A tryptophan sits on one strand of the target, a ferroxidase from Alphaproteobacteria, in a binding site built largely from strands and their connecting loops. The starting minibinder lays two helices across this surface.

Target sequence: MSLDESQFHEIADTFLDELFDHLDEQIGDRADVDMEDGILNVELDAGGTYIINKHAPNKQIWLASPKSGASHYEYKDERWIGTRDGADLQNRLAEELNVTLS

Starting binder sequence: MSEEEILEEIEEIFDEISDDLALLFLELLKKSRNKEIRKRLIRAYIEIVKKLDKIEMEVMEEQ

The two are predicted to dock like this:
Amino acid sequence: MSLDESQFHEIADTFLDELFDHLDEQIGDRADVDMEDGILNVELDAGGTYIINKHAPNKQIWLASPKSGASHYEYKDERWIGTRDGADLQNRLAEELNVTLS
Amino acid sequence: MSEEEILEEIEEIFDEISDDLALLFLELLKKSRNKEIRKRLIRAYIEIVKKLDKIEMEVMEEQ
Repeated sequence: MSLDESQFHEIADTFLDELFDHLDEQIGDRADVDMEDGILNVELDAGGTYIINKHAPNKQIWLASPKSGASHYEYKDERWIGTRDGADLQNRLAEELNVTLS
Repeated sequence: MSEEEILEEIEEIFDEISDDLALLFLELLKKSRNKEIRKRLIRAYIEIVKKLDKIEMEVMEEQ
């Protein structure tokens, strides 16, 4: 069937954990990368804060970016795809933060 | 208005509240120079998000 709540949490939590590890490894010297209660936040030394969290009611991941604002992502074809613009979440983060993600 | 349309409107209102909250918190964080205050703001935001998600799920489960 479609993605159920348990599957969503497993997939989203895995994604956020891997994202945390990759960001901490790659930009931990220029940002404070922290995870609390399944919510990822990135405080850039140069200024600006990213917040990335699950939105369980819609089975989405939500991004609050100091550069691009608020955006919502649903899981499609093993990727997190923007519901409003079709953008790939990992690609957006990679471009905005100057990192290489999976 | 059908029940489906009412639930969609409620969901959109929750989404708008949550979007506005996130952007306003980012503005607060940008204007806060004290790191300890910023950490407390992030924790407050996390608690608010958790409560909003919980009540939204309860409302959407109501038939």

All structures and binding outcomes described here are computed, and none has been measured. Each variant carries mutations in the binder and is compared with the template, the best design up to that point.

Leu29Met + Arg43Gln + Tyr45His brings a predicted loss of affinity. Met29 and His45 keep their predecessors' contacts with the target's Thr49 and Ile51, but Gln43 only grazes the target's Glu36, with which arginine formed a salt bridge. That lost charge pair is a plausible cause, though it is not isolated.

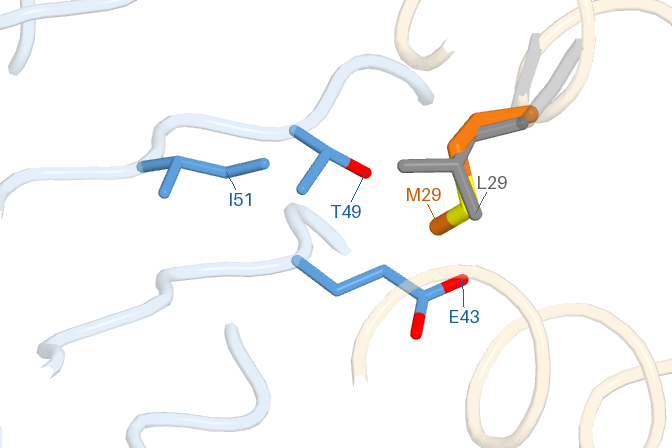
Leu29Met near the target's Glu43, Thr49 and Ile51, with the old side chain gray, the new one orange and target residues blue. These views use one predicted model apiece and draw its polar contacts as dashes; the description keeps to bonds found in a majority of the models.

Leu26Gln, in the first helix, is predicted to disfavor binding. Leucine rests against the target's Thr49, Ile51, Ala64 and Ser65, whereas glutamine hydrogen bonds to the Thr49 backbone and leans on Pro66. Other contacts along this helix also lapse. A polar amide seems a poor substitute on this largely nonpolar patch.

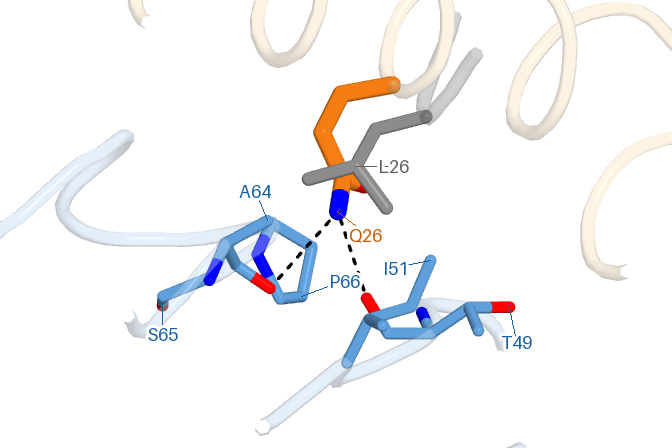
Leu26Gln beside the target's Thr49, Ile51, Ala64 and Pro66.

The Asp15Asn + Leu26Phe + Ile46Glu variant is expected to bind far less tightly than the template. Asn15 leaves the target's Trp62 for a hydrogen bond to Asn58, and Phe26 shifts from the target's Thr49 and Ile51 toward Pro66. Glu46 brings negative charge near an acidic stretch of the target and loses contact with Glu36. Any of these could contribute.

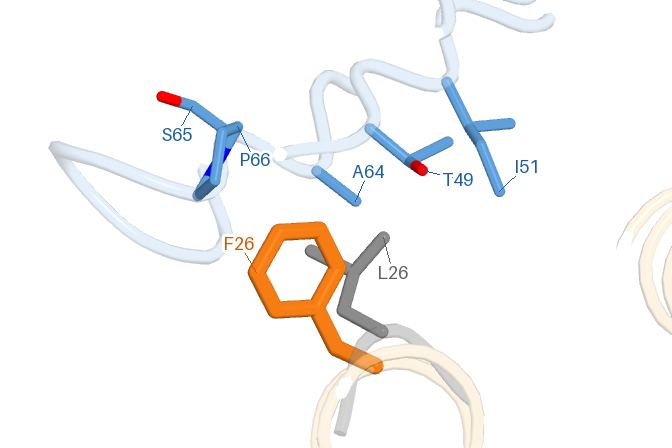
Leu26Phe among the target's Ile51, Ala64, Ser65 and Pro66.

Relative to the template, Lys39Arg + Met57Phe gives a roughly equivalent binder in the prediction. In the second helix, Arg39 drops lysine's salt bridge to the target's Asp32, while Phe57 extends from the target's Pro57 to Glu5 and Ala56. The effects may be small or may cancel.

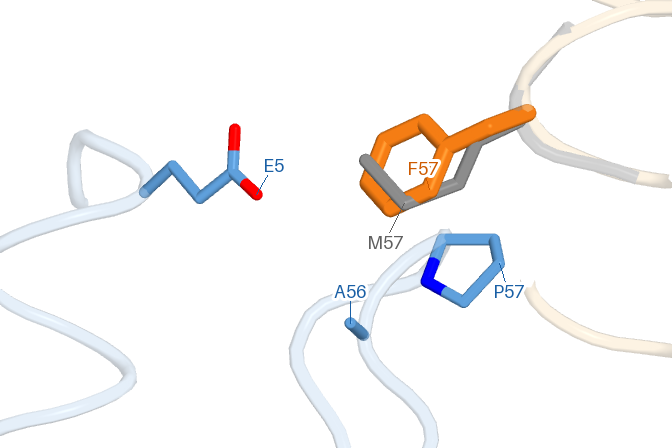
Met57Phe with the target's Glu5, Ala56 and Pro57.

Glu56Asp leaves predicted binding essentially as it is. The shorter acid still hydrogen bonds to the target's His55 and touches Pro57, so either length appears adequate, although some first-helix packing is lost. The starting design remains the template.

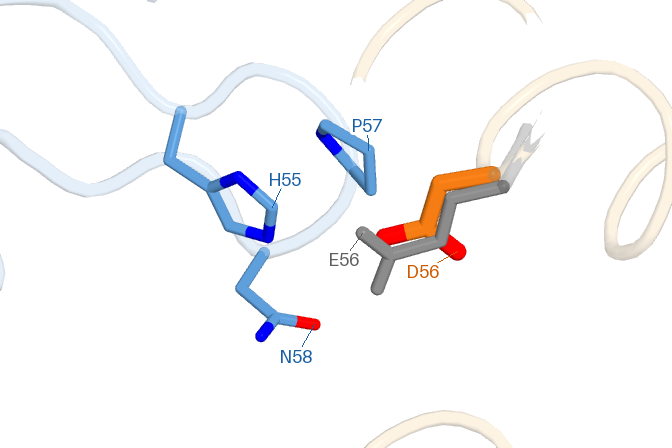
Glu56Asp next to the target's His55, Pro57 and Asn58.

Modelled with the target, Asp15Ser is seemingly a stronger binder, and it becomes the template. Aspartate lies against the target's Trp62, whereas serine only brushes Trp62, His72 and Arg84. The contacts do not explain the gain, but removing a carboxylate from beside the indole ring may lower the cost of shedding water.

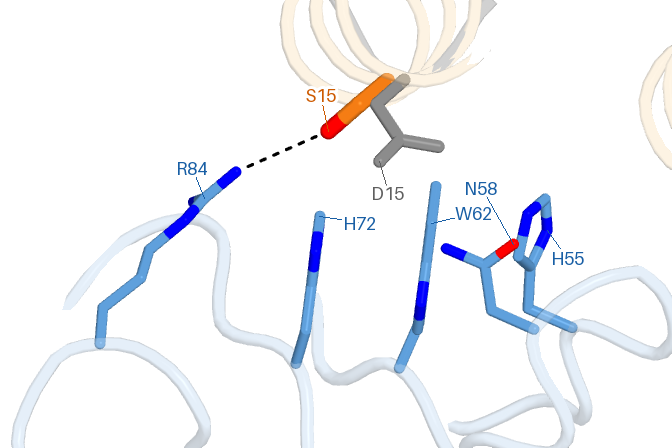
Asp15Ser near the target's Trp62, His72 and Arg84.

Glu11Arg + Asp53Gln yields a predicted gain in affinity, and both mutations are carried forward. Arg11 makes only slight contact here with the target's Asn58, glutamate's hydrogen-bond partner. Gln53 trades a hydrogen bond to the target's His55 for bonds to the backbone of Lys54 and Ala56, while lying against His55 and Pro57. Its longer reach may help, as may removing acids from a binder facing an acidic protein.

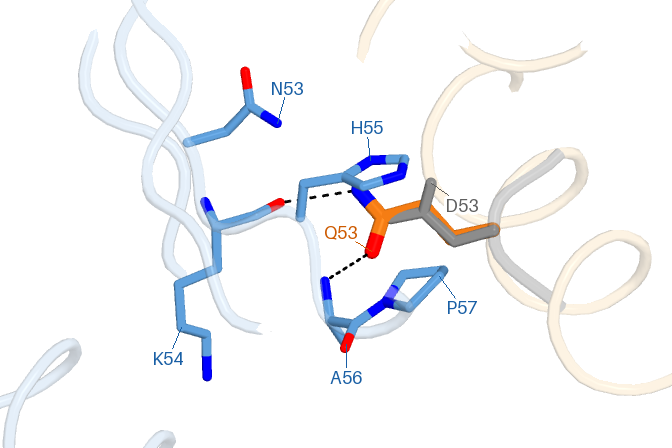
Asp53Gln alongside the target's Lys54, His55, Ala56 and Pro57.

Asp19Pro, within the first helix, strongly disfavors binding in the model. Aspartate touches the target's Ala70, hydrogen bonds to His72 and pairs with Arg84, while proline merely rests on Trp62 and His72. Proline also lacks the backbone hydrogen a helix needs, so distortion may compound the loss of polar contacts.

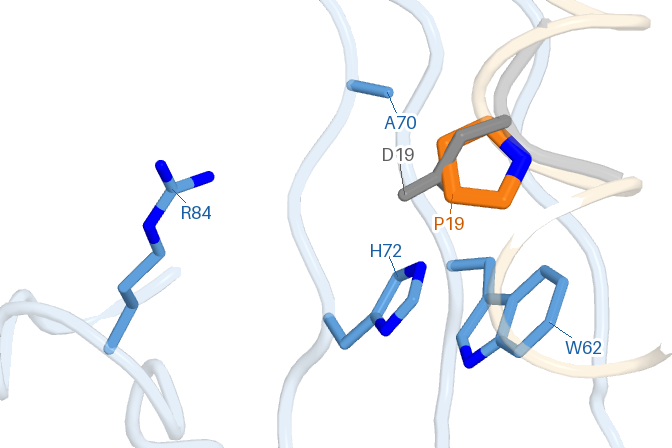
Asp19Pro with the target's Trp62, Ala70, His72 and Arg84.

The Met57Phe variant is expected to bind about as well as the template and is not retained. The ring adds the target's Ala56 to the existing Pro57 contact, while the binder's Lys39 loses a salt bridge to the target's Glu43. Extra bulk at this end of the interface apparently offers little.

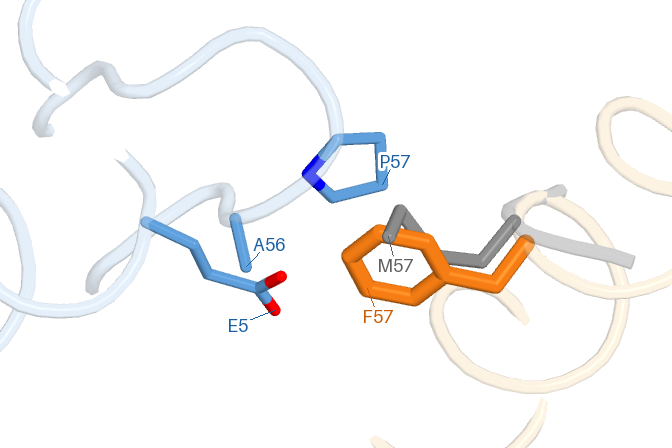
Met57Phe beside the target's Glu5, Ala56 and Pro57.

Against the template, Leu26Ile + Ala44Met + Gln53Asp makes a poorer predicted binder. Ile26 touches only the target's Ala64 and Pro66, and position 44 has no lasting target contact with either side chain. Asp53 gives up glutamine's backbone hydrogen bonds for a bond to the target's His55, a reversion that may account for part of the decline.

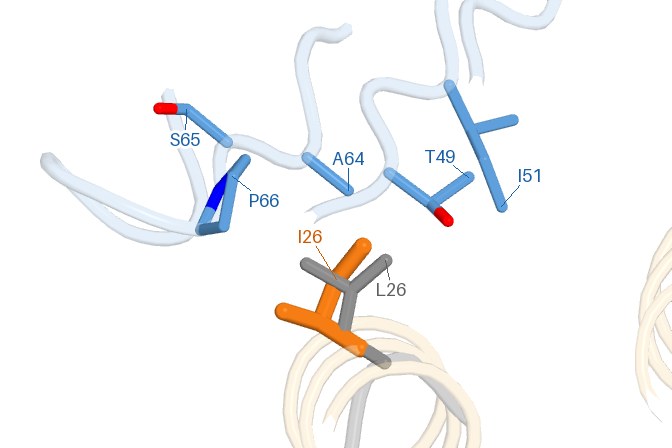
Leu26Ile near the target's Thr49, Ile51, Ala64 and Pro66.

Leu26Ile + Leu29Ile + Ile42Met strengthens computed binding and supplies the new template. This time Ile26 lies on the target's Thr49, Ile51 and Ala64, while Ile29 scarcely reaches Thr49. Met42 keeps the target's Asn41 and exchanges Glu43 for Ile51, and the binder's Ser15 settles against the target's Trp62. Better nonpolar packing around Ile51 is a reasonable inference, with the contribution of Ile26 perhaps depending on its neighbors.

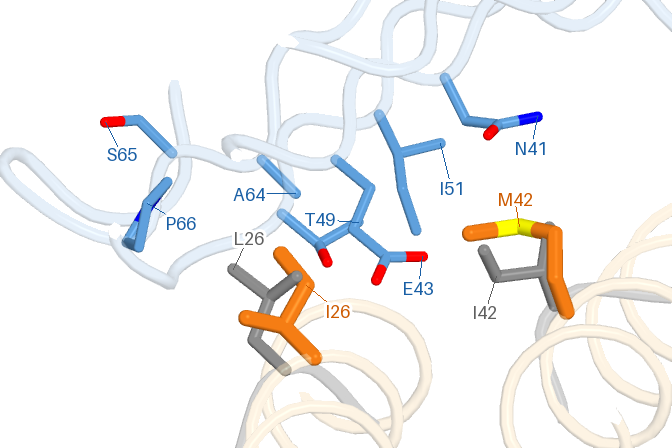
Leu26Ile and Ile42Met around the target's Asn41, Thr49, Ile51 and Ala64.

In the modelled complex, Arg11Phe + Ile26Met + Arg43His appears to be a weaker binder. Phe11 cannot keep the hydrogen bond that arginine now makes to the target's Asn58, and Met26 slides from the target's Thr49 toward Ser65 and Pro66. His43 reduces the salt bridge with the target's Glu36 to a hydrogen bond. These effects cannot be separated.

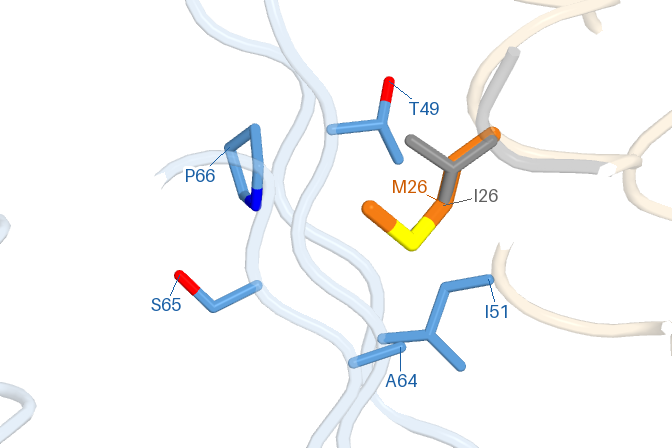
Ile26Met with the target's Thr49, Ile51, Ser65 and Pro66.

Asp19Gln + Met42Tyr + Ile46Lys produces a large predicted loss of affinity. Gln19 keeps the target's Ala70 but loses Trp62 and the His72 hydrogen bond. Tyr42 leaves the target's Ile51 and bonds to the Ile39 backbone, and Lys46 forms a salt bridge with the target's Glu36. The new polar interactions seem unable to repay the disturbed packing and the lost bond.

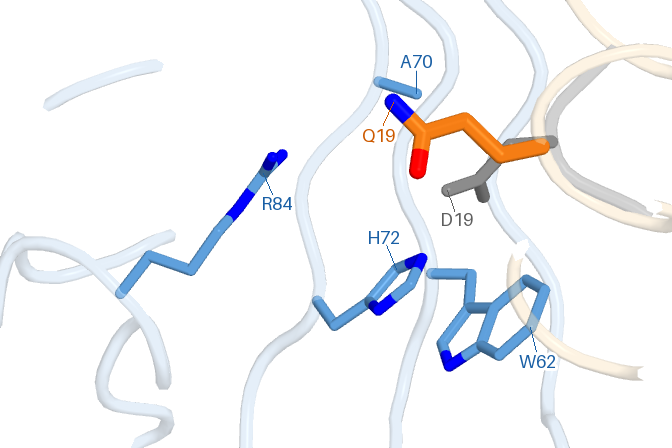
Asp19Gln near the target's Trp62, Ala70 and His72.

Arg43Glu + Tyr45Met, in the second helix, is computed to disfavor binding strongly. Met45 still touches the target's Ile51, but the binder's new Glu43 faces the target's Glu36, turning a salt bridge into a meeting of like charges. Repulsion is the likeliest explanation, although losing the aromatic ring may matter too.

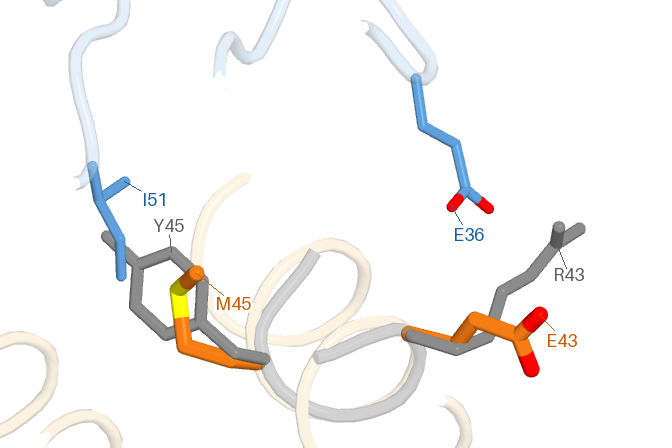
Arg43Glu and Tyr45Met with the target's Glu36 and Ile51.

The Ala22Gly + Ile46Thr + Met57Phe variant is expected to bind much less tightly than the template. Like alanine, Gly22 hardly meets the target's Ile51 and Ala64, but glycine tends to destabilize helices. The smaller Thr46 keeps the target's Asp37 and Ile39 but loses Glu36. Phe57 again reaches the target's Glu5 and Ala56, and its earlier neutrality points toward the other two mutations.

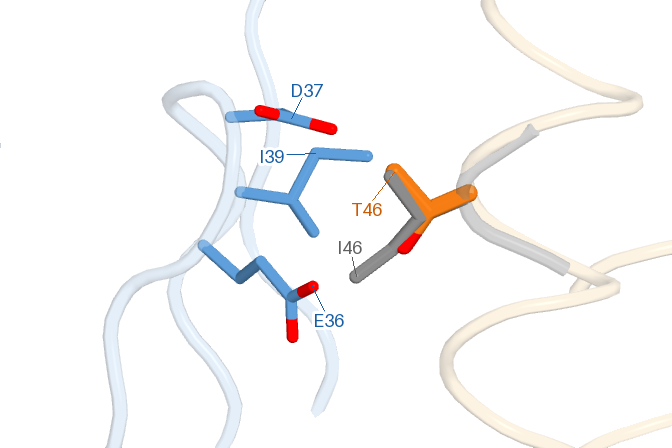
Ile46Thr beside the target's Glu36, Asp37 and Ile39.

Compared with the template, Arg43Lys gives an equivalent predicted binder and is not adopted. Lysine loses arginine's packing against the target's Glu36 but preserves the salt bridge, suggesting that positive charge matters more here than shape.

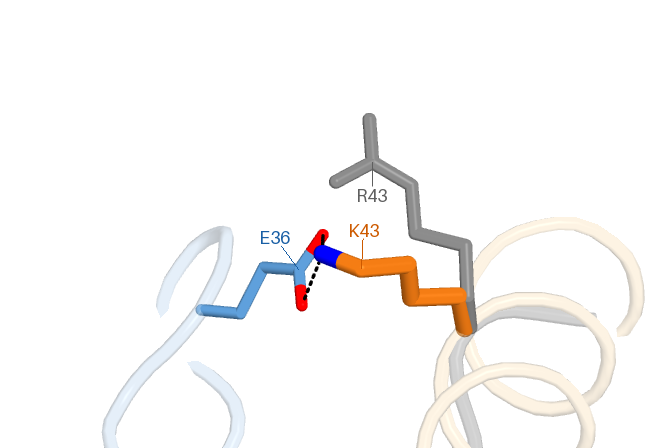
Arg43Lys facing the target's Glu36.

Asp19Gln + Arg43Tyr weakens modelled binding. Gln19 retains the target's Ala70 and, this time, the His72 hydrogen bond, but loses Trp62. Tyr43 lies against the target's Glu36 without a charge to pair with it, which fits the declines that accompany other replacements lacking a positive charge here.

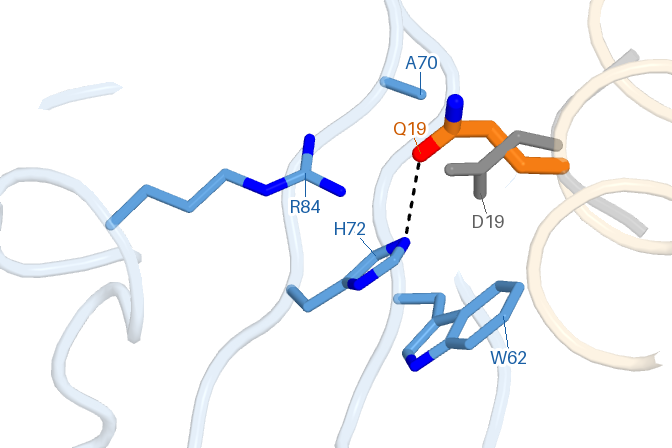
Asp19Gln among the target's Trp62, Ala70, His72 and Arg84.

The best design overall carries Glu11Arg + Asp15Ser + Leu26Ile + Leu29Ile + Ile42Met + Asp53Gln. It is predicted to bind far better than the starting design, and its interface is modelled with confidence.

Final binder sequence: MSEEEILEEIREIFSEISDDLALLFIELIKKSRNKEIRKRLMRAYIEIVKKLQKIEMEVMEEQ

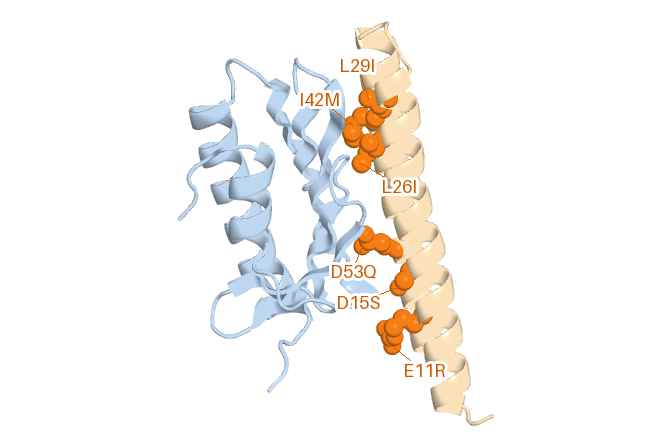
The whole final complex, with the target pale blue, the binder pale orange and side chains that differ from the start as orange spheres.

The predictions favor a nonpolar center, with binder Ile26, Met42 and Tyr45 gathered on the target's Ile51 and Ile46 covering its Ile39. Beside the target's Trp62, they prefer serine to aspartate at binder position 15 and support keeping Asp19, which hydrogen bonds to the target's His72. Position 43 is best served by arginine or lysine opposite the target's Glu36. Gln53, bonding to the target's backbone, and Arg11, near its Asn58, are favored as a pair, while positions 56 and 57 tolerate the substitutions tried.

The clearest things to avoid are glutamine at position 26 and proline at position 19. Evidence from combined mutations also argues against an acid at 43, charged or smaller polar residues at 46, and glycine at 22.